The target was a DUF551 domain-containing protein from Enterobacterales: MANDNNGWIRCDEQLPLANRRVLVTTIYGHVVEAIRLKGNSFNRYGKEVAATHWQDLPEPAKKGIGNGK

The starting binder was an antibody Fv: VH: QVQLQESGPGLVKPSETLSLTCAVSGYSISGLSVWGWIRQPPGKGLEWIGSIFSDGNTYYNPSLKSRVTISVDTSKNQFSLKLSSVTAADTAVYYCAGIKFGRIYFDNWGQGTLVTVSS VL: QSVLTQPPSVSAAPGQKVTISCSGSSSDIEILKISWYQQLPGTAPKKLIYDNNKRASGIPDRFSGSKSGTSATLGITGLQTGDEADYYCGTALFSGVFVFGGGTKLEIK

A model of the two together, with the target as the first chain:
Amino acid sequence: MANDNNGWIRCDEQLPLANRRVLVTTIYGHVVEAIRLKGNSFNRYGKEVAATHWQDLPEPAKKGIGNGK
Amino acid sequence: QVQLQESGPGLVKPSETLSLTCAVSGYSISGLSVWGWIRQPPGKGLEWIGSIFSDGNTYYNPSLKSRVTISVDTSKNQFSLKLSSVTAADTAVYYCAGIKFGRIYFDNWGQGTLVTVSS
Amino acid sequence: QSVLTQPPSVSAAPGQKVTISCSGSSSDIEILKISWYQQLPGTAPKKLIYDNNKRASGIPDRFSGSKSGTSATLGITGLQTGDEADYYCGTALFSGVFVFGGGTKLEIK
């Protein structure tokens, strides 16, 4: 799969596993968190999301990287 | 210089299908973009009818969804609207419009075409 | 069940200022981007403001937009008779649905 688009994966090429929480890009270019449901749908707070691309959520910020004295 | 132009019959009989085409110039319809139809009954506000995304997926106003079909013809750089079972309430100016990918607004509009539903 | 609610009309004299409100009914409006469209009499709508507060190309800076919470505002200062138009707010929902407000008629007296 081609992942050279800053880690975005086309939904028509590959879907995340069901019940996985991911970032999606919508048909209008919004970037939001959504959950992949069974079938090919994405859901956010009980509403369908018109996703075109997805990627895994980033790792959380690491406390010690910013020299957090 | 993206330009959109609506075409189709200006008069449609009740119960028939309203059919319009939007010709797009200065931009490829097959790119990542959204192409939509908006209507405005005389003296009233704008109503989004539906949109088609470049992958072929369509999104419709829930109040019209059962009667609306939007399709694209990439070879002619056109997209179209069919609205079935029309009534006088479907009399409106019909606009086609486009959204370039990554934008959350209709940035190019056609001039609009009046469609009257009358016996 | 309007997602975006606008006053039906506002009026002011030339040279004055007005604001036009656009109130969202859903908490999603807090993170959605609001656009504004101007429709001069007898013409198609045209983009005016995008991304809540950015002017479209060629729009003078006396037009401004802002958003706070679920409410957006279009401001117009130095009103001119040529500003007499209908103004619509709009936004794209995550579902792929697009919504317009009901529109506000600006009368210049």

The site comprised strand residues T25, T26, G29, H30, V32, T52 and H53 and loop residues I27, Y28, R44, K47, E48, V49 and A50. Below, binder residues carry the prefix VH or VL, target residues carry none, and numbering runs sequentially along each chain. All structures and effects were computed, and none was measured in an experiment.

In the starting model, VH V34, F53 and Y59 gathered around target I27, while VH V34 and I99 lay against target Y28. VH I104 and VL L32 met target H30, and CDR-L3 made backbone hydrogen bonds to target Y28, H30 and A50. Each variant was compared with the baseline, the best design up to that point.

## Variant 1: VH I104→Y + VL L93→I

VH I104, in CDR-H3, rested against target H30, and VL L93, in CDR-L3, grazed Y28 and H30. Predicted binding was greatly reduced, and no reliable pose emerged. A rigid aromatic ring may have been too bulky beside H30, or β-branching may have disturbed CDR-L3, but the two effects could not be separated.

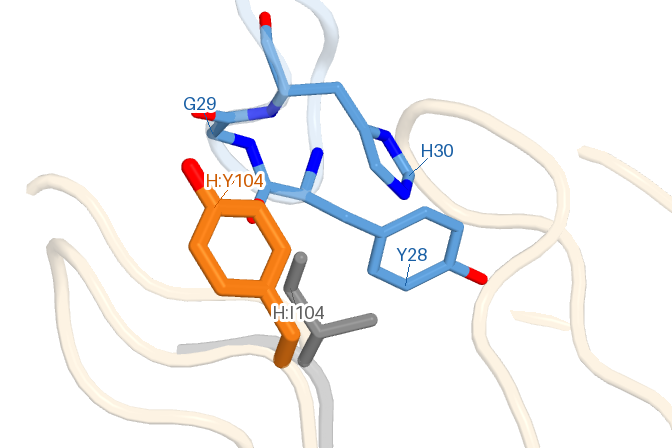
VH I104→Y is overlaid on the earlier pose near target Y28, G29 and H30, with the old side chain gray, the new one orange and target residues blue. Each close-up shows one of several predicted models, with close polar atoms joined by dashes; only those that persist from model to model count as bonds in the text.

## Variant 2: VH Y59→H + VL S95→G

VH Y59, in CDR-H2, packed against target I27 and A50, while VL S95, in CDR-L3, brushed E48, V49 and A50. The pair sharply reduced predicted binding and left the complex without a dependable model. Histidine offers less nonpolar surface than tyrosine, and glycine makes a loop more flexible, so either could have contributed.

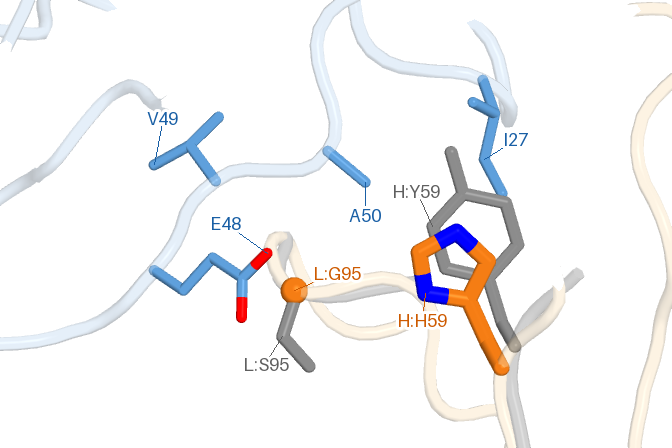
VH Y59→H + VL S95→G are shown with target I27, E48, V49 and A50.

## Variant 3: VH F53→L

The ring of VH F53, in CDR-H2, spanned target I27 and T52. With leucine, predicted binding was reduced. The shorter side chain kept I27 but lost T52, suggesting that the reach of the ring mattered. VH D55 also came close to target D12, a potentially repulsive pairing of negative charges.

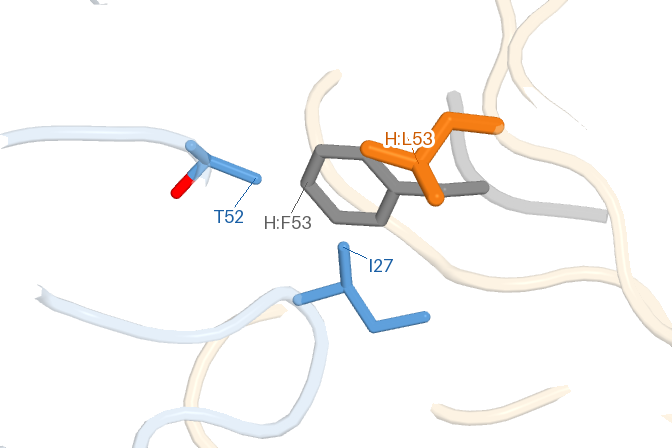
VH F53→L is shown with target I27 and T52.

## Variant 4: VH G102→M

VH G102, in CDR-H3, made only glancing contact with target Y28 and G29. Methionine reduced predicted binding, even though it packed against T25 and G29. The contacts did not explain the loss.

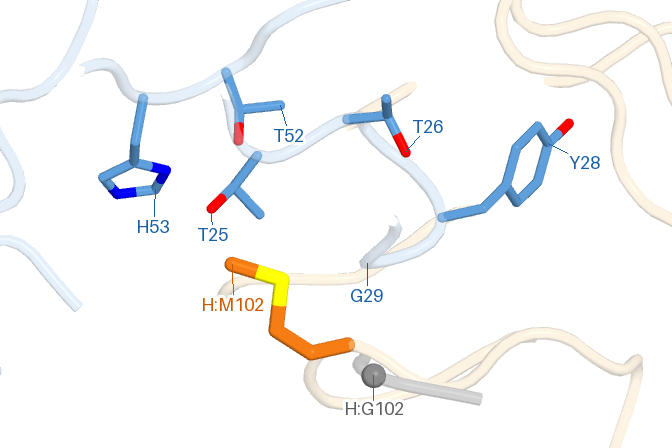
VH G102→M is shown with target T25, T26, Y28, G29, T52 and H53.

## Variant 5: VL L93→V

VL L93 lay at the fringe of target Y28 and H30. Predicted binding was reduced by the mutation, and valine retained only a light touch on H30. This position sits between VL A92 and F94, both hydrogen-bonded to the target, so a β-branched residue may have shifted an important stretch of backbone.

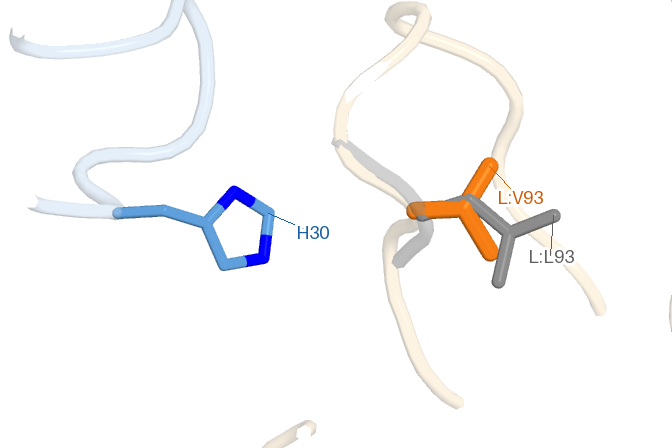
VL L93→V is shown with target H30.

## Variant 6: VL D28→L

VL D28, in CDR-L1, only just reached target K47. Predicted binding was essentially unchanged, and the starting design remained the baseline. Leucine made no consistent target contact, while elsewhere VH F101 settled against T52 and H53. Any attraction between the aspartate and the lysine was apparently minor or offset by that new packing.

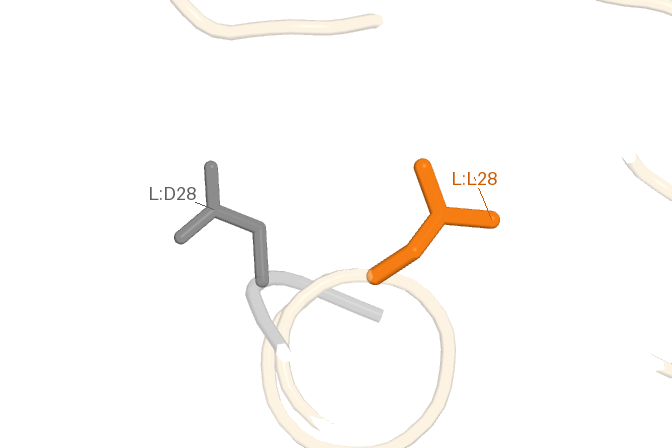
VL D28→L is shown with the old binder overlaid on the new pose and no target residue near enough to draw.

## Variant 7: VH G102→M + VL V97→D

VH G102 skimmed target Y28 and G29, and VL V97, in CDR-L3, skimmed Y28. Together the mutations improved predicted binding, and both entered the baseline. VH M102 packed against T25, whereas VL D97 still hardly touched Y28.

Because methionine alone had been unfavorable in variant 4, the aspartate made the difference in this background. Its target contacts did not show why, although an effect on the arrangement of the loops was possible. VL V97→D was never tested alone.

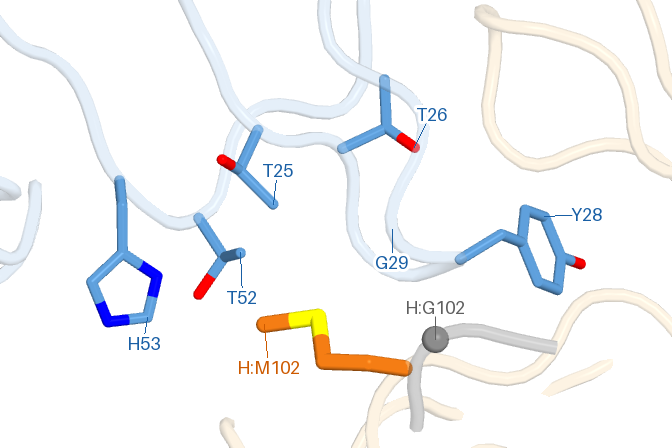
VH G102→M is shown with target T25, T26, Y28, G29, T52 and H53.

## Variant 8: VH R103→K

VH R103, in CDR-H3, had marginal contact with target Y28. Lysine improved predicted binding and was carried forward. It preserved the positive charge and the same faint contact, while VL F94 lost its packing against V49. Nothing in these contacts accounted for the gain.

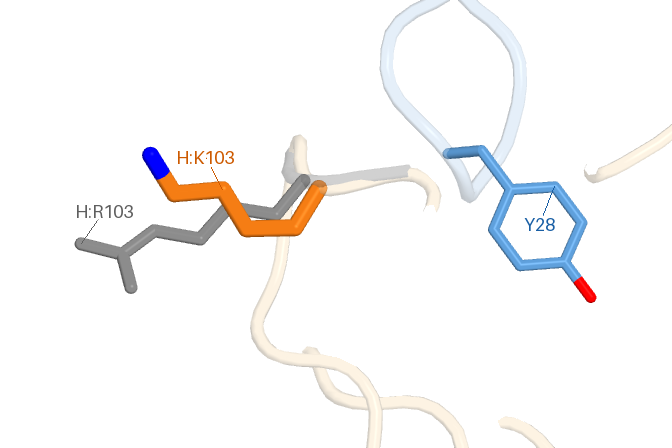
VH R103→K is shown with target Y28.

## Variant 9: VH M102→Y + VL F94→V

VH M102 lay against target T25. VL F94, in CDR-L3, covered H30, V32 and R44 and formed a backbone-to-backbone hydrogen bond with A50. Predicted binding was reduced in this variant.

VH Y102 reached T25, Y28 and G29, but VH I104 lost the packing on Y28 that it had in the baseline. VL V94 kept H30 and the hydrogen bond, exchanging V32 and R44 for T26 and V49. The tyrosine may have displaced its neighbor, or valine may have covered the surface less well than a ring.

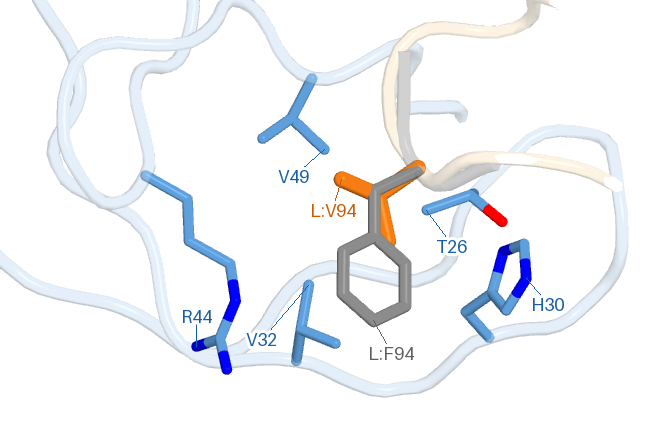
VL F94→V is shown with target T26, H30, V32, R44 and V49.

## Variant 10: VH Y59→I

VH Y59 bridged target I27 and A50. Its replacement greatly reduced predicted binding. Isoleucine lost I27 and scarcely reached A50, and new packing of VH F53 on Y28 did not compensate. Hydrophobicity alone was evidently insufficient, and the length and broad face of tyrosine probably mattered, consistent with variant 2.

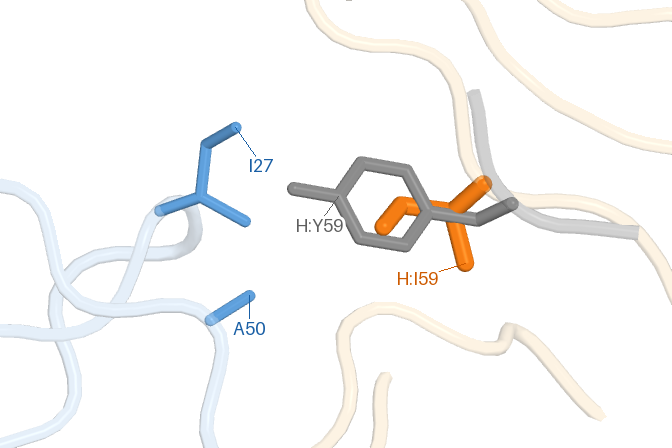
VH Y59→I is shown with target I27 and A50.

## Variant 11: VH F53→Q + VL F94→L

In the baseline, VH F53 packed against target I27, and VL F94 against H30, V32 and R44. Predicted binding was much reduced without the two rings. VH Q53 merely grazed I27 and T52, while VL L94 kept H30, V32 and the bond to A50 but traded R44 for V49. Polar glutamine was probably a poor partner for I27, though the leucine may have shared the blame.

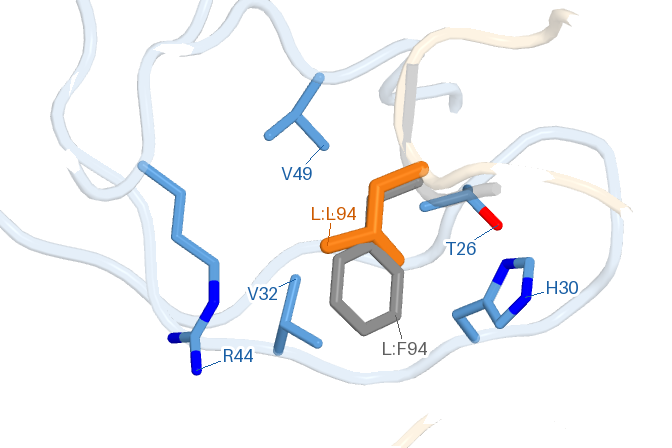
VL F94→L is shown with target T26, H30, V32, R44 and V49.

## Variant 12: VL A92→D

VL A92, in CDR-L3, sat against target Y28 and hydrogen-bonded to H30 through its backbone. Aspartate caused a large reduction in predicted binding, and no credible pose was found. A larger, charged group probably could not occupy this close-fitting position without crowding its neighbors or losing favorable contact with water.

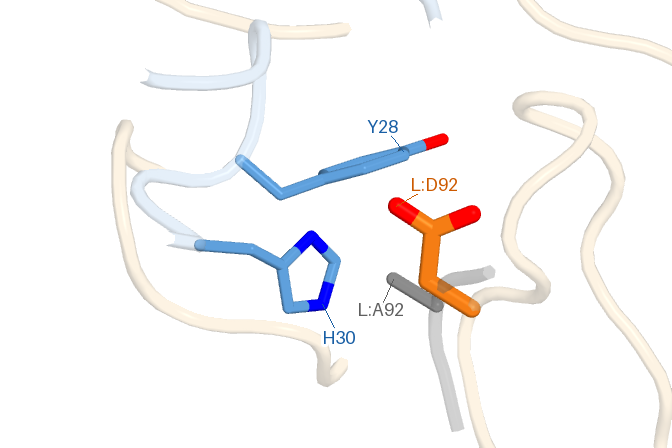
VL A92→D is overlaid on the earlier pose beside target Y28 and H30.

## Variant 13: VL S95→L

VL S95 lightly touched target E48, V49 and A50. Predicted binding was severely reduced, and the Fv could no longer be placed with confidence. Taken with variant 2, this suggested that serine helped shape the loop between VL F94 and G96, whose backbones both bonded to the target. Leucine may also have been too large.

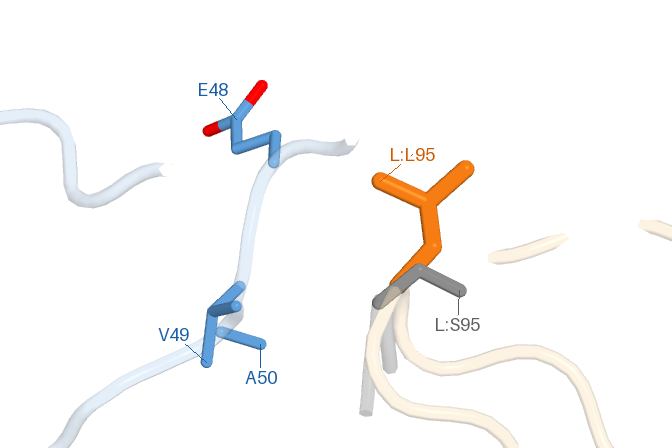
VL S95→L is shown with target E48, V49 and A50.

## Variant 14: VL L93→R + VL F94→P

VL L93 bordered target Y28 and H30, and VL F94 lay across H30, V32 and R44. The double mutation reduced predicted binding. Arginine remained as peripheral as leucine had been. Proline preserved the backbone bond to A50 but packed only against H30, and VL L32 lost its own contact with H30. Thinner packing was a plausible cause, although neither mutation was isolated.

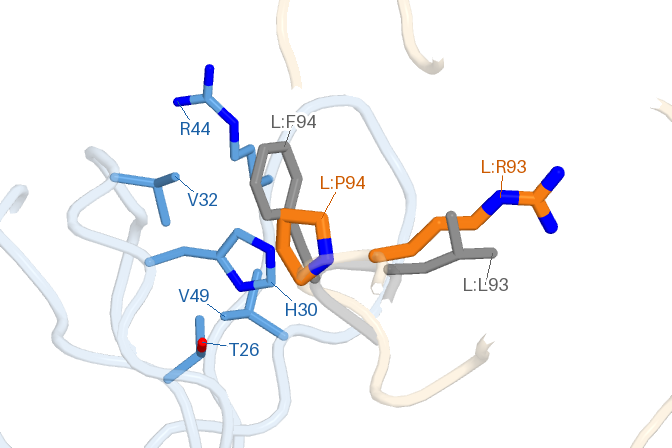
VL L93→R + VL F94→P are shown with target T26, H30, V32, R44 and V49.

## Variant 15: VH I104→M

In the baseline, VH I104 packed against target Y28 and H30. Predicted binding was improved, and methionine was retained. It kept both contacts and added G29. Its flexible, unbranched chain could probably follow the surface exposed by the target glycine more closely than isoleucine, or the rigid tyrosine of variant 1.

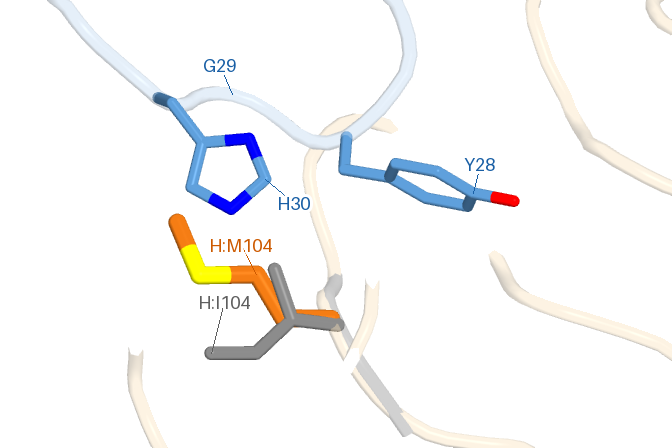
VH I104→M is shown with target Y28, G29 and H30.

## What the predictions favored

The best design combined VH G102→M + VH R103→K + VH I104→M + VL V97→D. Its interface was modelled with confidence, and its predicted binding was greatly improved over the start.

Its sequence was: VH: QVQLQESGPGLVKPSETLSLTCAVSGYSISGLSVWGWIRQPPGKGLEWIGSIFSDGNTYYNPSLKSRVTISVDTSKNQFSLKLSSVTAADTAVYYCAGIKFMKMYFDNWGQGTLVTVSS VL: QSVLTQPPSVSAAPGQKVTISCSGSSSDIEILKISWYQQLPGTAPKKLIYDNNKRASGIPDRFSGSKSGTSATLGITGLQTGDEADYYCGTALFSGDFVFGGGTKLEIK

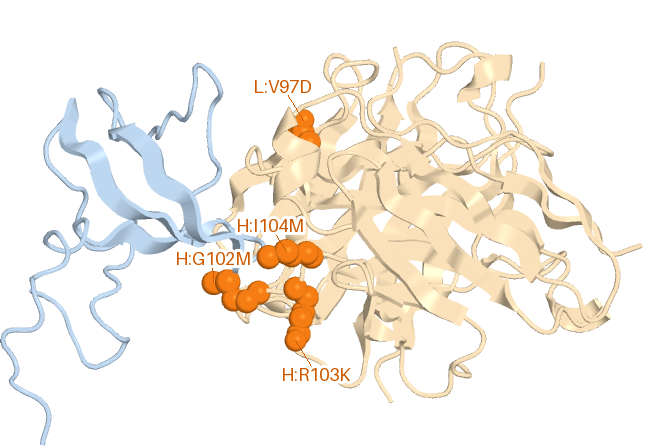
The whole final complex is shown with the target pale blue, the binder pale orange and the side chains that differ from the start as orange spheres.

The predictions favored a binder that enclosed target I27 through H30 with nonpolar side chains. Aromatic rings at VH F53 and Y59 covered I27 and extended to T52 and A50, respectively. VH V34 and I99 supported Y28, VL L32 met H30, and flexible VH M104 followed Y28, G29 and H30. VH M102 reached T25 and G29 but was beneficial only in the company of VL D97. Lysine was preferred to arginine at VH 103, for reasons that remained unclear.

In CDR-L3, the models favored preserving the backbone hydrogen bonds from VL A92, F94 and G96 to target H30, A50 and Y28. That meant a small, uncharged residue at VL 92, leucine at VL 93 and serine at VL 95. Phenylalanine at VL 94, over H30 and V32, also appeared preferable, although it was replaced only in double mutants. The changes to avoid were smaller replacements for the CDR-H2 rings, charge at VL 92, β-branching at VL 93 and bulk at VL 95.